# Mutating a nanobody against an FeS cluster biogenesis domain-containing protein

The target, an FeS cluster biogenesis domain-containing protein from Pseudomonadota: MLMLTDKARDTLIRLMTGSDEPLTGLKLAVDSGGCSGLQYAMALIGKPFEDDIVVDCDGTRIYVDPQSAGILNGTTIDYVESIGASGFIFDNPNAAHKCACGKSFAA

The starting nanobody: EVQLVESGGGLVQPGGSLTLSCAASGFTSRIIMMAWYRQAPGKKRELVAYILRGGSTRYMKSVKGRFTISRDNAKNSVYLQMNSLRAEDTAVYYCAASEPNIAIIYWGQGTLVTVSS

The two are predicted to dock like this:
Amino acid sequence: MLMLTDKARDTLIRLMTGSDEPLTGLKLAVDSGGCSGLQYAMALIGKPFEDDIVVDCDGTRIYVDPQSAGILNGTTIDYVESIGASGFIFDNPNAAHKCACGKSFAA
Amino acid sequence: EVQLVESGGGLVQPGGSLTLSCAASGFTSRIIMMAWYRQAPGKKRELVAYILRGGSTRYMKSVKGRFTISRDNAKNSVYLQMNSLRAEDTAVYYCAASEPNIAIIYWGQGTLVTVSS
């Protein structure tokens, strides 16, 4: 369903353990927006909503918005550190076109 | 950095209504998700509702049908209309905003809602 690289998983664990809030996983959804019409939305959360789809990626939980599950299927989440641009990136086989910024896509 | 300022909290009787507002300022262009959380005395902070920049909304089960989240992207503001309030809704309500790249949540200072006769 979804995959995390080692870098992405390690980064999520660091963020969750560094927080005073009892965070348990990553909320992931696809929203309308961005330069290509669709955009990823993510946040660390403690308790998923009742109808979230729970995906376990080697002990790290991803809570997927049900309306987004199909278009996210097969996505690999990676984390990139560089001097001016650190962040999560998405390798999504359902993306027909990606914006140059890498944060939005067309399906 | 992003700053969030909540308003609209107060004392209300059971069955009553309140509207919470939250204005975001600073570098807001990357904010996709805006949300309301709440924390009751002695309890952990819980996600109540969120709204995405495209308008999609989600709610926790106990507030669905009673609370409505909305946002004004031009004003970088999010609102929570709370109807049919119950004593169990008493909490400090926190506005939150998230950037998708870095999974960072920005928090407001909170606004107290008390539902009591």

The site spanned target strands bearing Lys27, Asp31 and Gln39 through Ala43, and loops where Phe49 lay among acidic residues. The binder's three complementarity-determining regions (CDRs) and its framework all made contact. Numbering is sequential along each chain and follows no antibody scheme.

Every structure, gain, loss and neutral effect described here was computed rather than measured. Each candidate was made from, and compared with, the best design so far, called the reference.

(1) With I32Y and M33L in CDR1, predicted binding suffered greatly. Binder Ile32 had rested against target Gln39 and Ala41, while its neighbour Met33 only grazed the surface. The candidate could not be placed reliably on the target, so contacts could not explain the loss. Both mutations were dropped.

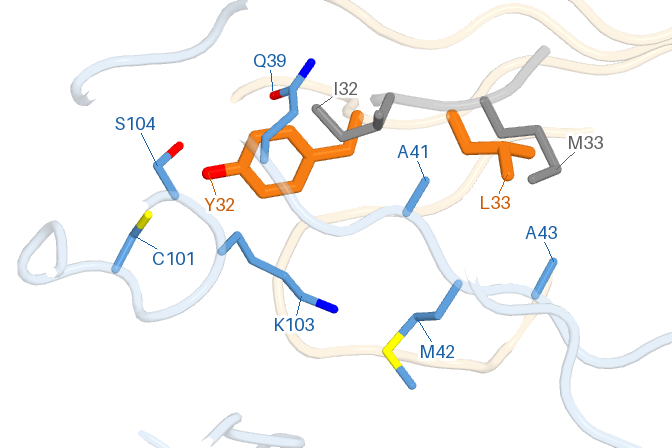
I32Y and M33L, with old side chains in gray, new ones in orange, and target residues including Gln39, Ala41 and Ala43 in blue. Throughout, dashed lines are the polar contacts of just the one model drawn; some don't hold up in repeat predictions, and the text doesn't count them.

(2) The I32E, L52Q, E99K candidate was predicted to bind far less strongly than the reference. Binder Ile32 and CDR2 Leu52 had both covered target Ala41, while CDR3 Glu99 had hardly reached target Met42. No dependable binding mode emerged. Making two hydrophobic contact residues polar may have been costly, but no mutation was isolated, and none was kept.

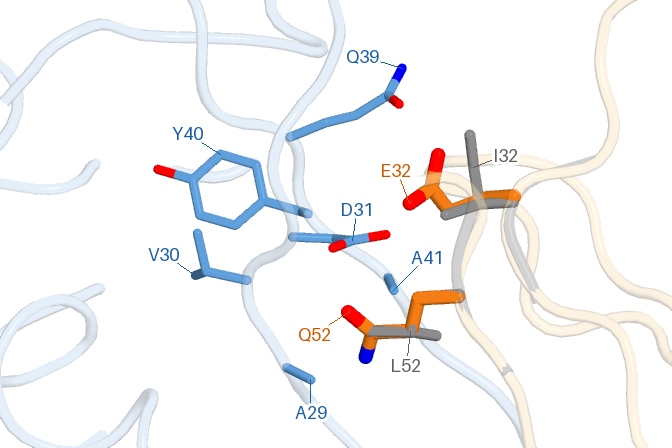
I32E and L52Q, with target Asp31, Gln39 and Ala41.

(3) I32V alone brought essentially no change in computed binding and was set aside. The shorter valine preserved the contacts with target Gln39 and Ala41 and also met Asp31, suggesting that isoleucine's extra carbon was dispensable.

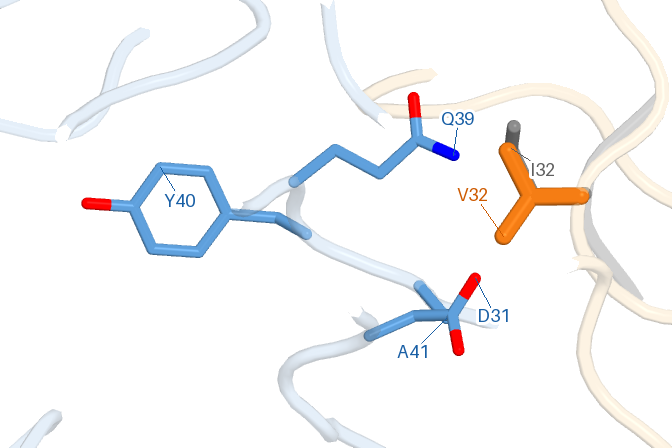
I32V beside target Asp31, Gln39 and Ala41.

(4) With A103V in CDR3, the nanobody was predicted to bind more tightly. Alanine had only skimmed a hydrophobic patch of target Leu15, Met42, Leu44 and Phe88. Valine pressed against Leu44, probably burying more nonpolar surface. Binder Asn101 also gained a backbone hydrogen bond with target Tyr40, although binder Ser98 lost its bond to target Met42. This candidate became the reference.

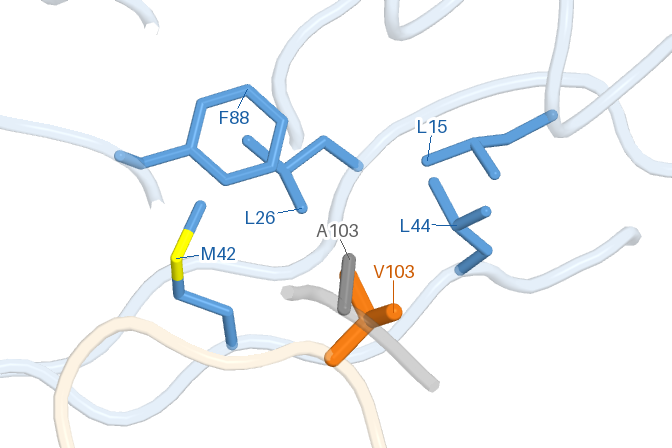
A103V among target Leu15, Met42, Leu44 and Phe88.

(5) Together, R58H, N101V and V103F severely hindered modelled binding and were discarded. CDR2 Arg58 had formed salt bridges with target Asp51, Asp52 and Asp65, which a mostly neutral histidine would struggle to replace. In CDR3, valine could not reproduce the side-chain hydrogen bond from Asn101 to target Phe88, and phenylalanine might have crowded target Leu44. Without a trustworthy complex, these explanations remained conjecture.

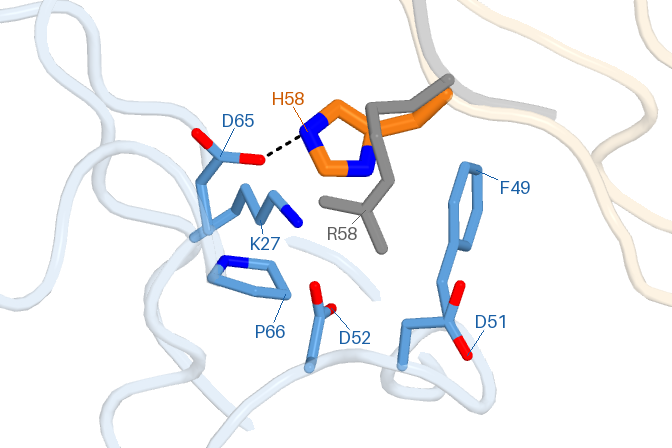
R58H, with target Phe49, Asp51, Asp52 and Asp65.

(6) With I32M, predicted binding was largely unaffected, and the reference stood. Methionine retained the contacts with target Asp31, Gln39 and Ala41 and added Tyr40. Binder Arg53 and Asn101, however, lost hydrogen bonds to target Gln39 and Phe88, respectively, perhaps offsetting the added packing.

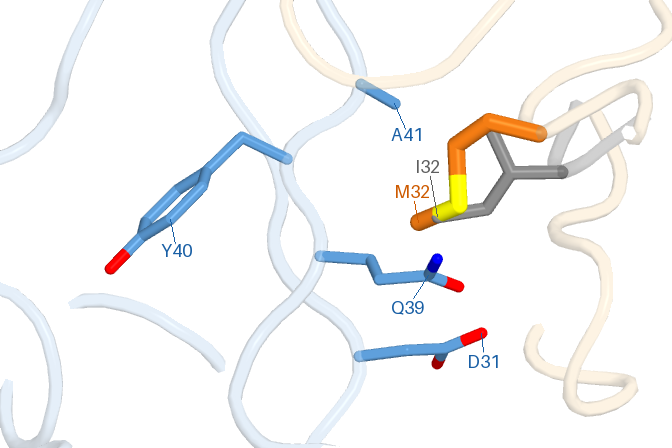
I32M beside target Asp31, Gln39, Tyr40 and Ala41.

(7) The S98Y candidate was expected to bind more strongly than the reference, and replaced it. This CDR3 serine had made only marginal contact with target Met42, whereas tyrosine lay against target Ala43. Binder Met33 and Leu52 also settled onto target Ala43 and Ala41, respectively. Better coverage of these small nonpolar side chains plausibly outweighed the contacts lost at target Pro22 and Gln39.

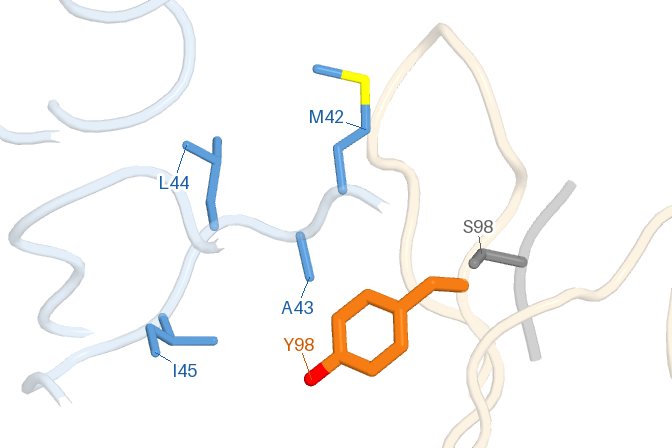
S98Y alongside target Met42, Ala43, Leu44 and Ile45.

(8) N101Q amounted to no appreciable predicted change from the reference and was not retained. Like asparagine, glutamine in this CDR3 position paired its backbone with that of target Phe88 and leaned on target Lys103. A main-chain hydrogen bond can survive a side-chain substitution, which may explain the tolerance.

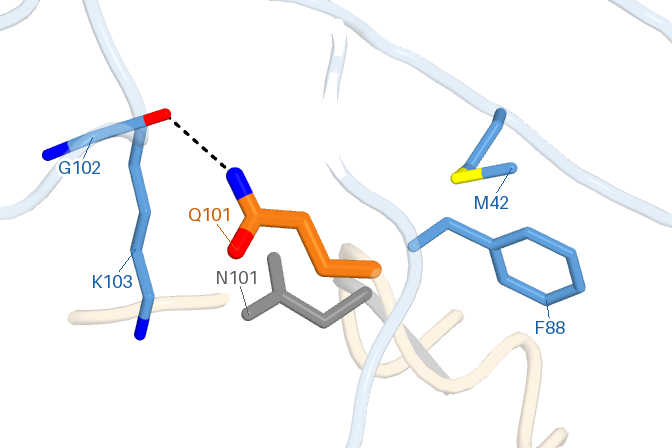
N101Q, with target Phe88 and Lys103.

(9) Carrying R53T, I102E and V103I, the nanobody was predicted to bind more loosely, so the reference stayed. CDR2 Thr53 kept the backbone hydrogen bond to target Asp31, and binder Ile103 covered more of the hydrophobic patch. However, binder Glu102 brought a charge near target Leu15, and binder Asn101 lost its backbone pairing with target Phe88. Either might have outweighed the extra packing.

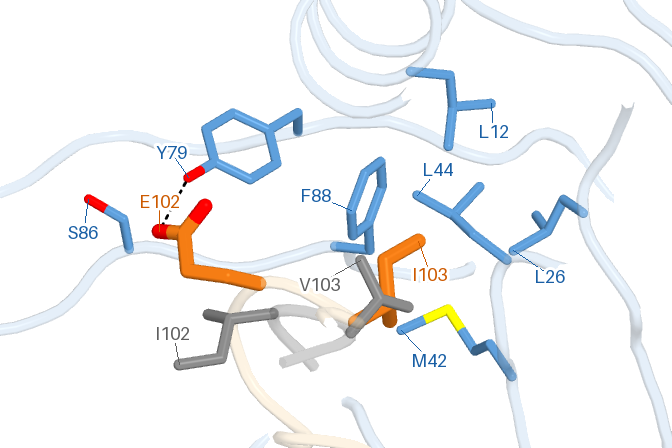
V103I and I102E, with target Met42, Leu44, Ser86 and Phe88.

(10) M33A and I102S jointly helped predicted binding and entered the reference. Both shortened side chains: binder position 33 gave up its packing against target Ala43, while position 102 remained peripheral. Elsewhere, binder Leu52 moved from target Ala41 to Ala29, and binder Ser56 gained a hydrogen bond to target Gln67, although backbone bonds to target Asp31 and Phe88 disappeared. The smaller residues may have let the nanobody seat better, but neither could be credited alone.

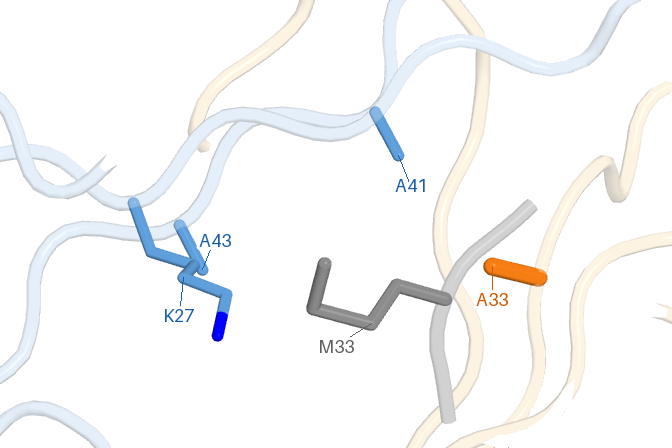
M33A, with target Lys27, Ala41 and Ala43.

(11) With I32V, R58N and Y98T, computed binding improved, and all three were carried forward. Binder Asn58 exchanged arginine's salt bridges for a hydrogen bond to target Asp51, stayed against target Phe49, and removed a positive charge near target Lys27. Binder Tyr50 gained packing with target Asp65, and binder Thr57 a backbone bond to target Gln67. Binder Val32 still met target Gln39 and Ala41, while Y98T surrendered the packing at target Ala43. Relief of charge repulsion was a plausible cause, though R58N was never tested alone.

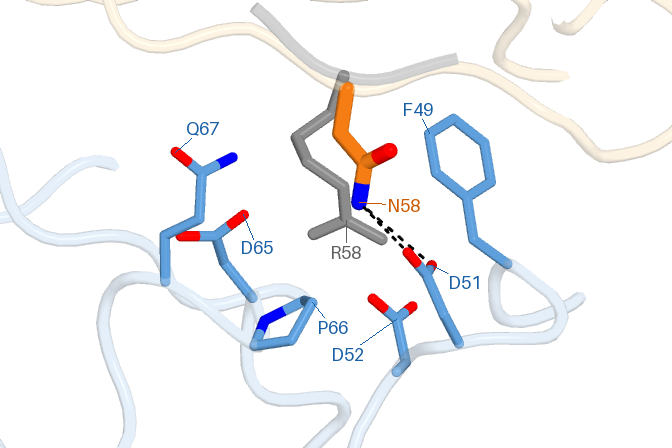
R58N among target Phe49, Asp51, Asp65 and Gln67.

(12) The N58L, Y59L candidate was predicted to bind much less strongly than the reference and was rejected. In CDR2, Leu58 still touched target Phe49 but could not hydrogen-bond to Asp51, while position 59 stayed marginal. The nanobody shifted, separating its Tyr50 from target Lys27 and breaking the salt bridge between its Arg45 and target Glu21. Arginine and asparagine had both engaged target Asp51, suggesting a need for a polar partner there, though Y59L may have contributed.

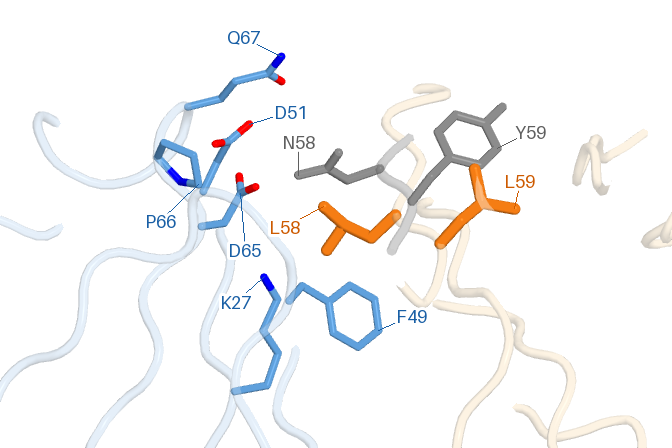
N58L and Y59L, with target Lys27, Phe49 and Asp51.

(13) V32W marked a large predicted regression from the reference and was dropped. Tryptophan lay against target Asp31, Gly33 and Gln39 but left Ala41. Hydrogen bonds rearranged, with binder Arg53 losing target Gln39 and binder Asn101 losing target Phe88 as both found other partners. Since valine, isoleucine and methionine had all been tolerated, the rigid indole ring was probably too bulky.

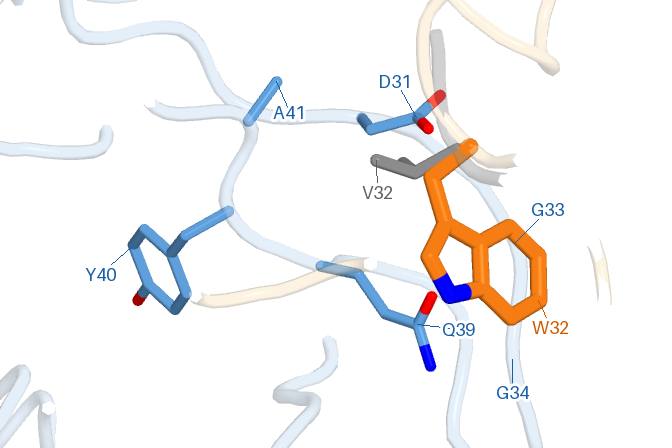
V32W beside target Asp31, Gly33, Gln39 and Ala41.

(14) With Y50M in CDR2, the nanobody was expected to bind more loosely, so tyrosine stayed. Methionine preserved packing against target Lys27 and Phe49 but lacked the hydroxyl that had hydrogen-bonded to target Lys27 and Asp65. Neighbouring polar links to target Glu50, Asp51 and Gln67 also vanished, suggesting that tyrosine helped organize this region.

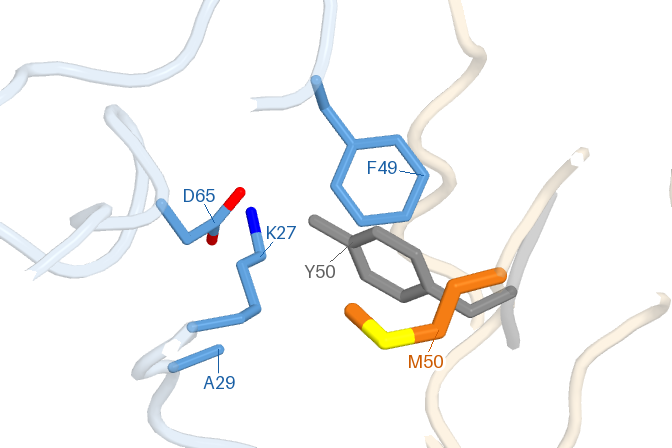
Y50M among target Lys27, Phe49 and Asp65.

(15) S56G in CDR2 was roughly neutral for predicted binding and was not adopted. Glycine gave up serine's hydrogen bond to target Gln67. That bond apparently contributed little, as often happens when water can satisfy the same groups.

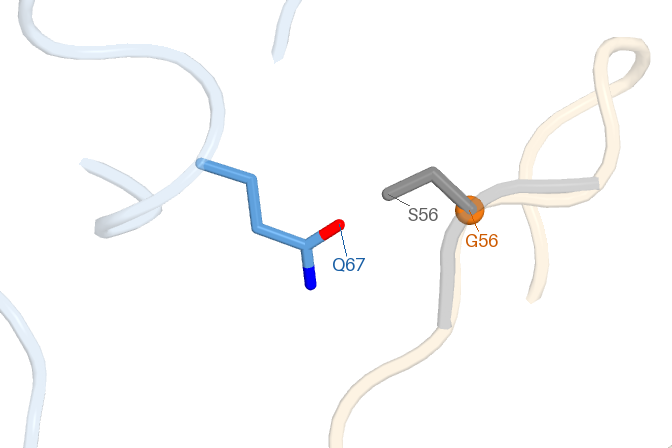
S56G beside target Gln67.

(16) With I105Q in CDR3, modelled binding was about the same, and the reference was retained. Both side chains merely brushed target Ala43, so polarity probably mattered little at this edge of the interface.

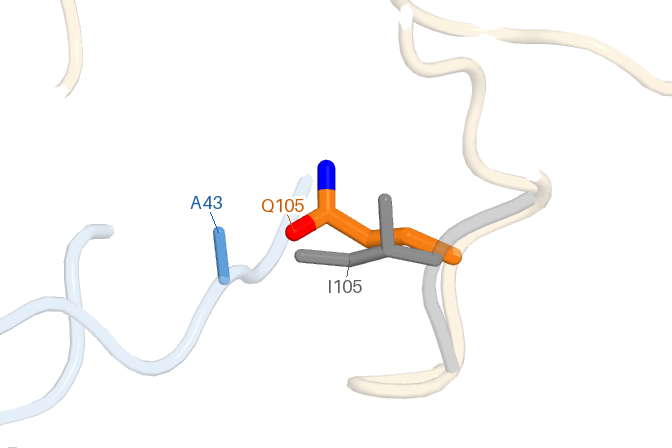
I105Q beside target Ala43.

The best design was candidate 11, predicted to bind far better than the start through a confidently modelled interface. It carried I32V, M33A, R58N, S98T, I102S and A103V.

Its sequence: EVQLVESGGGLVQPGGSLTLSCAASGFTSRIVAMAWYRQAPGKKRELVAYILRGGSTNYMKSVKGRFTISRDNAKNSVYLQMNSLRAEDTAVYYCAATEPNSVIIYWGQGTLVTVSS

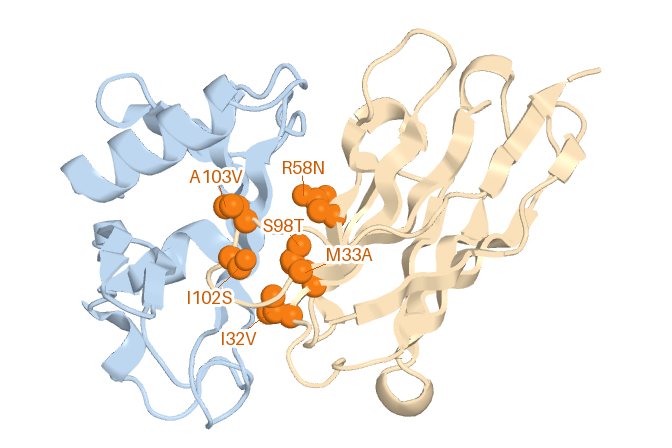
The final complex, with the target in pale blue, the binder in pale orange, and side chains differing from the start as orange spheres.

Against the target's strands, the predictions favored moderately sized hydrophobic side chains: binder Val32 on target Gln39 and Ala41, and binder Val103 on target Met42, Leu44 and Phe88. Binder Leu52 added packing, and binder Asn101 bonded to the target backbone. Small residues at binder positions 33 and 102 were favored as a pair. At position 98, tyrosine surpassed serine but was not indispensable.

Around target Phe49, the predictions favored side chains that both packed and hydrogen-bonded, namely binder Tyr50 and, less certainly, Asn58, with framework salt bridges to nearby acidic residues. Binder positions 56 and 105 tolerated the substitutions tried. The predictions argued against a bulky aromatic at position 32 and against losing the tyrosine at 50. On the weaker evidence of combined mutations, they also disfavored polar residues at 32 and 52, leucine at 58 and glutamate at 102.